User: An exposed helical tryptophan marks this site on a LuxR family transcriptional regulator from Pantoea. How do substitutions in a nanobody change its fit there?

The target sequence is: MIGEDYFSWRENVEQHFQVLTAAPQLKGLLQDYIQSLGFDFFAFFIQHRVPFTRPRVYLHDTYPEAWIKRYKERNYYAIDPVLQRCLRAGKGVEWTPELFCSAKEMWQEAGNFGLLSGFSCSAMASNRAVGILSIGSHRPFITDCRQVELEVKLHFLAEQSLCLLERLNDEALMVQGNDFSQRELEILKWTAEGKTSQEISLILSISEHTVNFYQKNMKKRFNVSNKTQIACYAAAIGVI

The starting nanobody is: EVQLVESGGGLVQAGGSLRLSCVASGIIVSKYVLAWYRQPPGNERDWVATINKYNTYYADSVKGRFTVSRDNAKNTLYLQMNSLEPEDTATYYCWDYLNNIWGQGTLVTVSS

Co-folded model of the target and the binder:
């Protein structure tokens, strides 16, 4: 339930995030906010769009270390229904036994490490990476009748966290070489439409040599091997 | 099928002590996450304490006065309640986290 103080809370969050000057400060600030909501732990997971087969990921968390270790040992990342839902949908995800019906061992182990109830929301960064903010508690049912409140607040906290990391150019979210010239963008778009270097040269009234030079430089900037990857990566991260 | 049966409730004077029991069947108490809740008259259920494989956790209102424990041989969860106050008056329930199963409850009344 959204209370009448939501807009004041939102303003407070914006003000506190605006004054942060270093990414390590985010952890303490998020912990303070989730504790004011009555929760004990958070995890802020960022999944990038590329590489496609093994996307780059980052994690900032206050979860019990033993749980993170077990999570990695059991490869729960592959079956975690919270991650699956948050990467697909824009709605918040309450942690329930029903959500975990196909991952009951994971649910039991989470409870054994003190994560008995929780809620997760996602937001998208400008480079289309997805930030998933999860909050958990050793108190059961702390999320009961709070789904609308938590969805709105966690989504906003996730957005503010991504905005902060973008502003600070932090490595968790940093995308190297994302400032393309107008000419580079034109060449990227025609490459993505399947045009040959010769066709692009005619369309843009420049030499084929010049098109190849731009494409070569963009391969270096994306650290990729061919034009297919340039176009796919550019589209996946929202450059085009 | 999981069943939880609470017992040990009754009338006690303020400042007194009481021990509640929750006998479990269909689960192994030492391996499962279990909790105590209470429902004061006319109010919603409140979390009291949780025990999992490694740790115990308590609501601030009962910390230092209540202790959760288990007896694996009897497959039983306990709640030791000391320094009872009238506001501790409630029906006390045990709860199984994995299966989301509640017991029937046992009434505790603390008189002044």

Expert: That tryptophan is the target's W107, which the nanobody's CDR3 meets. CDR2 lies against target N112 and F113, while the framework covers the target loop bearing P140 and F141. Numbering is sequential along each chain, not an antibody scheme. All structures and binding effects here are a model's predictions, not measurements. Each trial is compared with the parent, the best design up to that point.

User: What does S to E at position 30 do?

Expert: Predicted affinity is essentially unchanged, so the parent stays. Neither side chain at this CDR1 position makes steady contact with the target, which probably leaves the added charge with little to act on.

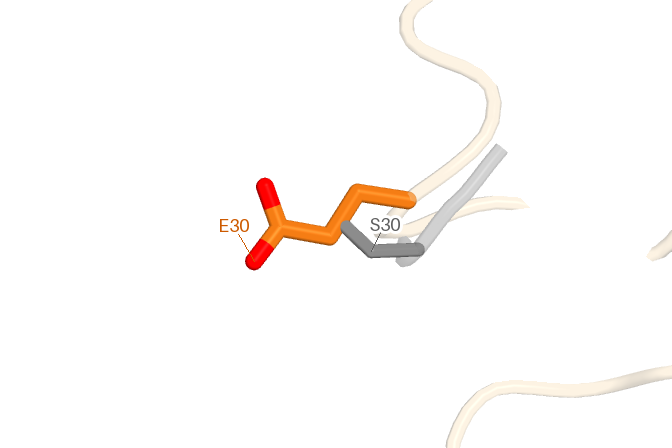
S to E at position 30, with the old side chain gray and the new one orange; target residues, blue in close-ups, are too distant to appear. Only one of the repeated predictions is pictured each time, with dashes for its possible hydrogen bonds; the description keeps to bonds found in a majority of the models.

User: And Y to L at position 57, in CDR2?

Expert: It is predicted to diminish binding and is dropped. Y57 rests against target H138, which leucine only grazes. Nanobody L98 gains a backbone hydrogen bond to target W107, but V33 leaves target L116, and Y37 and N52 lose bonds to the backbone of target P140 and G111, respectively. These wider losses may contribute.

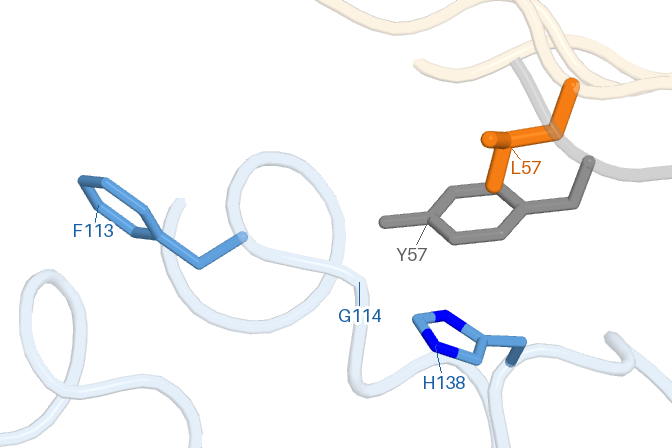
Y to L at position 57, with target F113, G114 and H138.

User: What about L to A at position 98, in CDR3?

Expert: The variant scores level with the parent, which stays. L98 packs against target W107 and Q108, whereas alanine merely brushes P97 and W107. Leucine's packing apparently brings little net benefit.

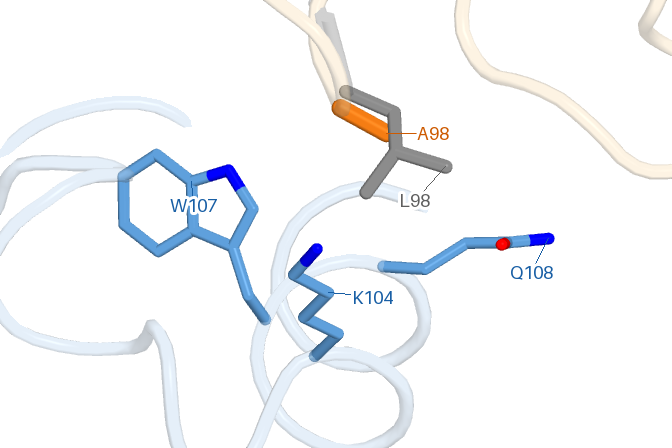
L to A at position 98, with target K104, W107 and Q108.

User: How does T to D at position 50 fare?

Expert: Predicted affinity decreases sharply, and the substitution is discarded. T50, in CDR2, sits against target L116, but aspartate yields no reliable pose. Burying a charge beside that leucine is plausibly costly.

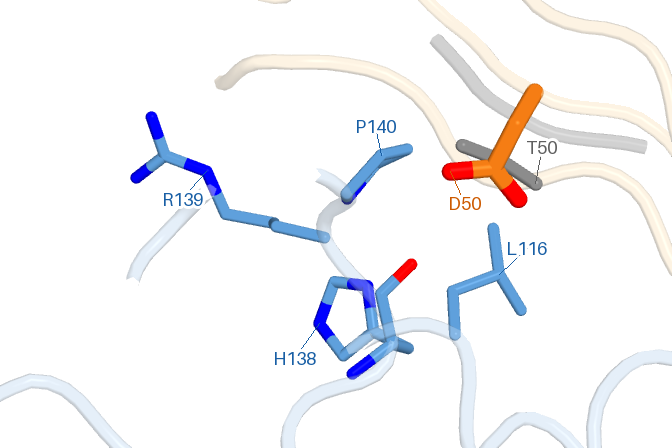
T to D at position 50, with target L116, H138, R139 and P140.

User: And L to Y at position 98?

Expert: This scores below the parent, so leucine stays. The model cannot place the nanobody confidently, but a rigid ring may be too bulky for leucine's spot beside target W107 and Q108.

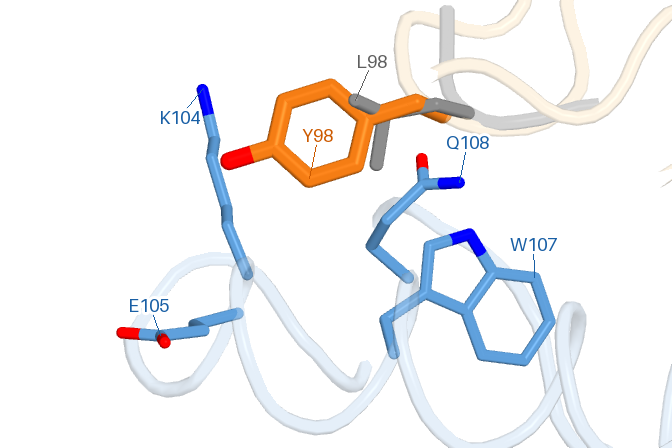
L to Y at position 98, with target K104, E105, W107 and Q108.

User: What happens with Y to Q at position 57?

Expert: Predicted binding holds steady, and the parent is retained. Glutamine hardly reaches target H138. Nanobody V33 loses its contact with target L116, and Y37 and W47 lose theirs with target P140. These losses resemble leucine's, so the contacts do not clearly explain the different outcomes.

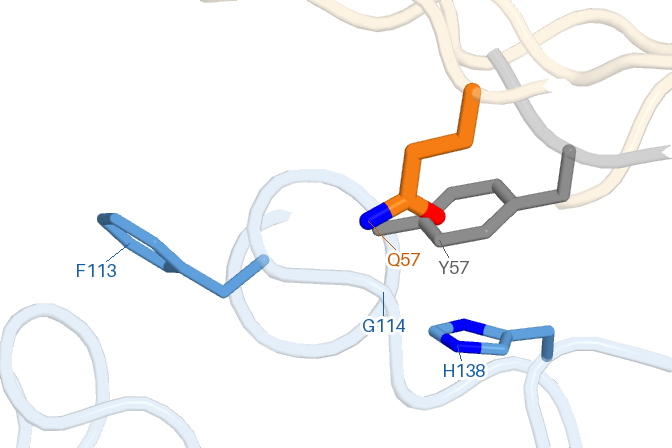
Y to Q at position 57, with target F113, G114 and H138.

User: And L to D at position 98?

Expert: It is predicted to diminish binding greatly and is not kept. No dependable pose emerges. Since alanine is tolerated, the likely problem is a carboxylate shedding water beside target W107, more than the loss of leucine's packing.

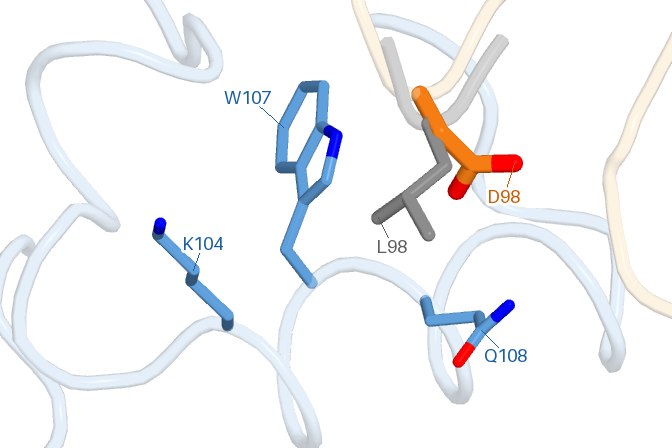
L to D at position 98, with target K104, W107 and Q108.

User: What does T to L at position 50 do?

Expert: Predicted affinity increases, and this becomes the parent. Leucine keeps the contact with target L116 and also reaches P140, probably filling a nonpolar gap between them. Nanobody Y57 gains contact with target L116, and W47 takes over from W95 and W102 against target F141. The gain comes even though nanobody E44 now lies near the like-charged target D144.

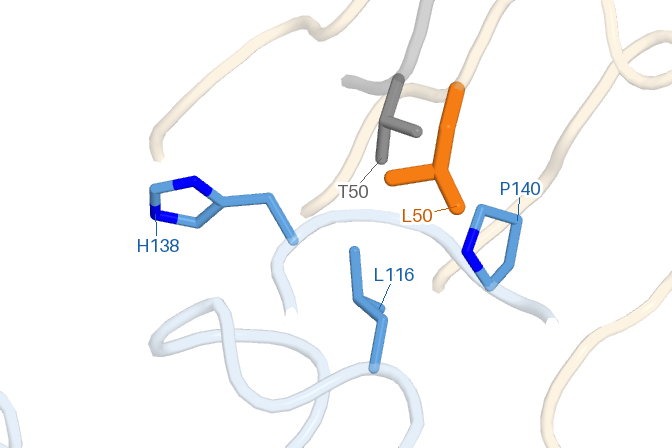
T to L at position 50, with target L116, H138 and P140.

User: What about L to V at position 98?

Expert: This is predicted to boost binding and is carried forward alongside L50. In the parent, L98 touches target K104, W107 and Q108; valine keeps only K104 and Q108. Nanobody Y97 trades a hydrogen bond to the backbone of target W107 for one to that of L116, and W95 leaves target P140. The shorter branched side chain may let CDR3 settle more comfortably.

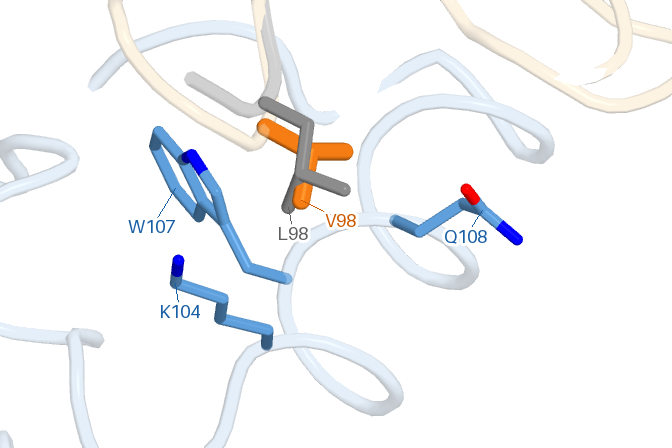
L to V at position 98, with target K104, W107 and Q108.

User: And V to Y at position 98?

Expert: The variant scores far below the parent, so valine stays. Where valine nestles against target K104 and Q108, tyrosine again leaves the pose uncertain, consistent with limited room.

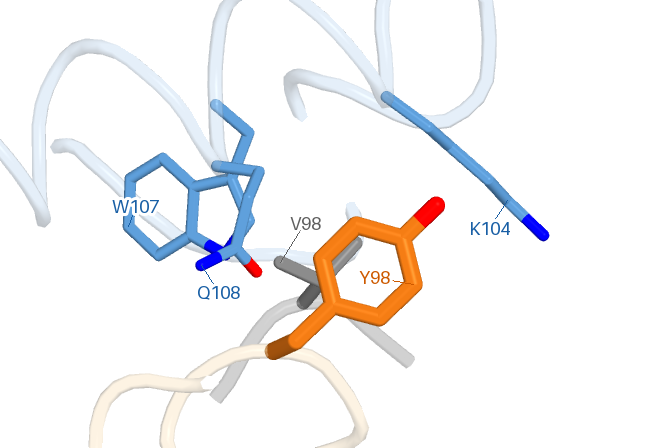
V to Y at position 98, with target K104, W107 and Q108.

User: How does N to M at position 52 fare?

Expert: Predicted affinity decreases steeply, and the parent stands. N52, in CDR2, packs against target N112 and hydrogen-bonds to the backbone of G111 and N112. Methionine gives no trustworthy pose, perhaps because it is longer and cannot replace the amide's bonds.

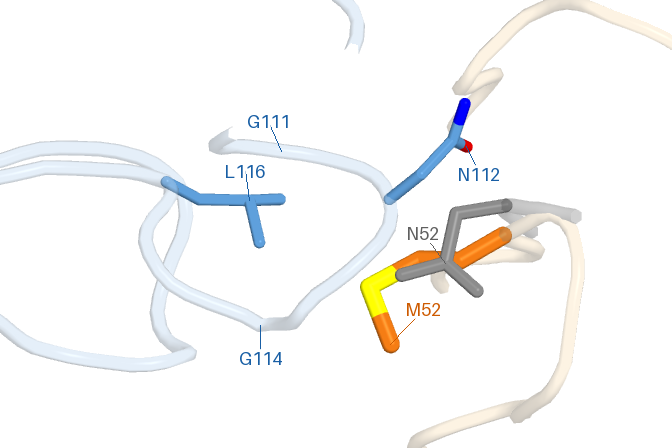
N to M at position 52, with target G111, N112, G114 and L116.

User: What happens with Y to F at position 97, in CDR3?

Expert: It scores above the parent and replaces it, joining L50 and V98. Phenylalanine preserves the packing on target W107, G111 and L116. Tyrosine's bonds to the backbone of target L115 and L116 disappear, as does a bond from its own backbone to W107. The hydroxyl's bonds may not repay the cost of removing it from water.

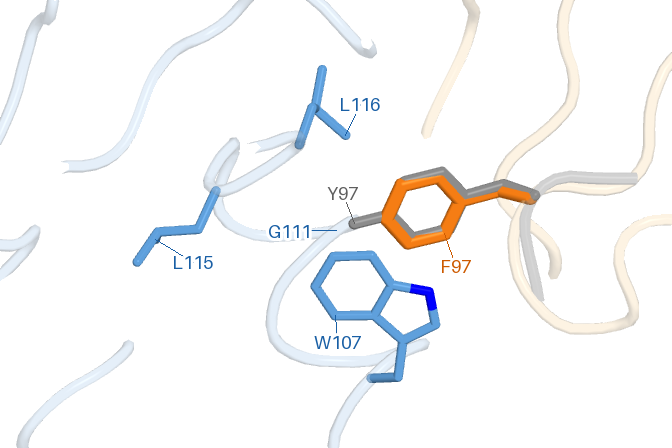
Y to F at position 97, with target W107, G111, L115 and L116.

User: And V to L at position 98?

Expert: This is predicted to diminish binding substantially, so valine is kept. Leucine adds target W107 to valine's contacts with K104 and Q108, and nanobody W95 regains target P140. However, nanobody Y32 leaves target Q108, while N99 and N100 lose hydrogen bonds to target K104 and E98, respectively. In this parent, the longer side chain seems to displace its neighbors.

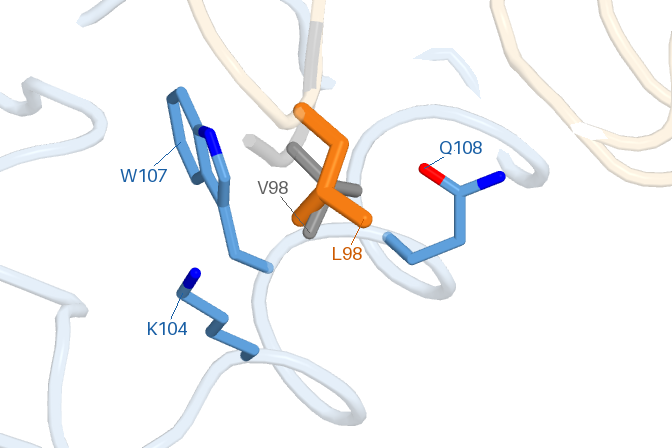
V to L at position 98, with target K104, W107 and Q108.

User: What about Y to I at position 57?

Expert: Predicted affinity barely moves, and tyrosine stays. Y57 lies against target L116 and H138, both of which isoleucine only skims, suggesting that this packing is dispensable here.

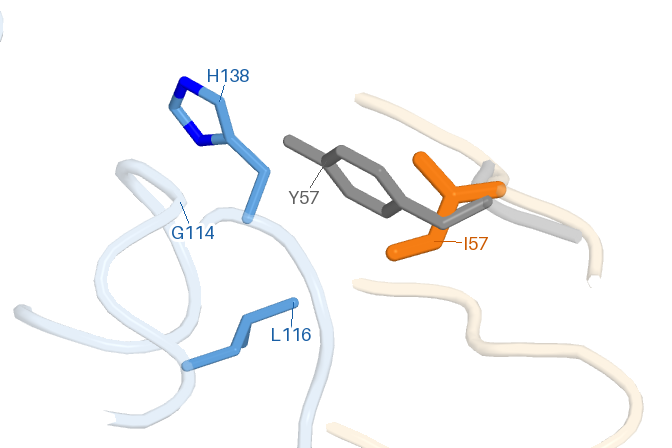
Y to I at position 57, with target G114, L116 and H138.

User: And Y to F at position 32, in CDR1?

Expert: The two designs score about the same, so the parent remains. Either ring rests on target Q108, and the hydroxyl appears to add little.

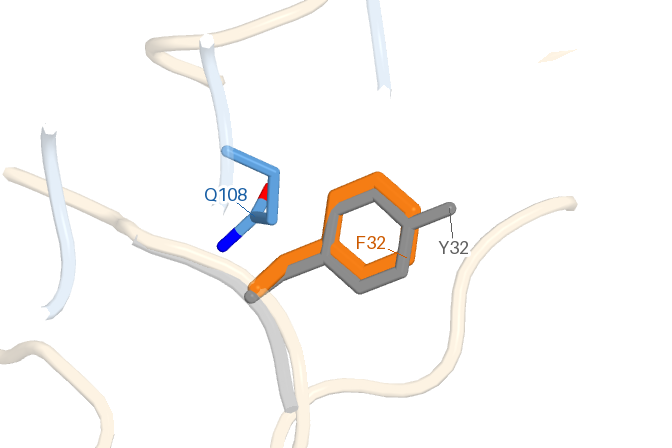
Y to F at position 32, with target Q108.

User: What does K to N at position 31 do?

Expert: It leaves predicted binding much as it is and is not adopted. This CDR1 residue hydrogen-bonds to target Q108 through its own backbone, which asparagine does too.

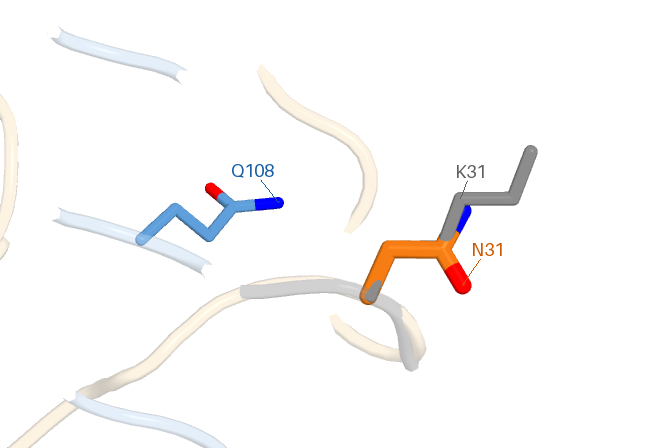
K to N at position 31, with target Q108.

User: Which design is best overall, and what does this target want?

Expert: The best combines T to L at position 50, L to V at position 98 and Y to F at position 97. It scores far above the start, with a confidently predicted interface.

Its sequence is: EVQLVESGGGLVQAGGSLRLSCVASGIIVSKYVLAWYRQPPGNERDWVALINKYNTYYADSVKGRFTVSRDNAKNTLYLQMNSLEPEDTATYYCWDFVNNIWGQGTLVTVSS

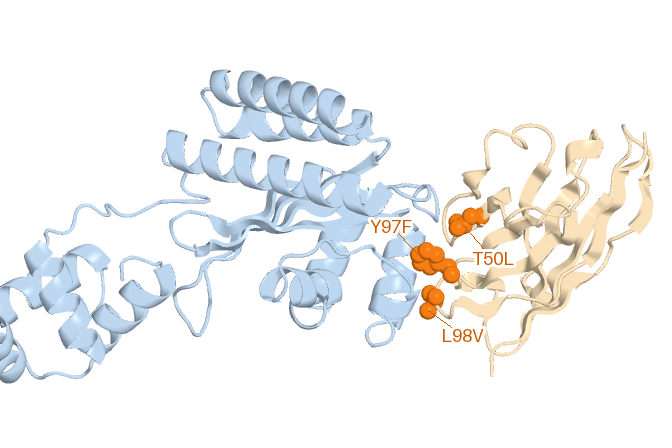
The final complex, with the target pale blue, the nanobody pale orange and the substituted side chains as orange spheres.

The predictions favor a nonpolar core in the nanobody: leucine at 50 spanning target L116 and P140, and phenylalanine at 97 against target W107, G111 and L116. Position 98 suits a compact valine beside target K104 and Q108, with N99 and N100 bonding to target K104 and E98. Position 52 favors keeping asparagine for the backbone of target G111 and N112. Nanobody Y54 on target N112 and F113, and W47 on target P140 and F141, extend the interface but are untested.

Positions 30, 31 and 32 tolerate the substitutions tried without gaining from them, and 57 accepts glutamine or isoleucine in the parents tested. The predictions disfavor aspartate at 50 or 98, methionine at 52, leucine at 57 and tyrosine at 98, as well as leucine at 98, especially once L50 and F97 are in place.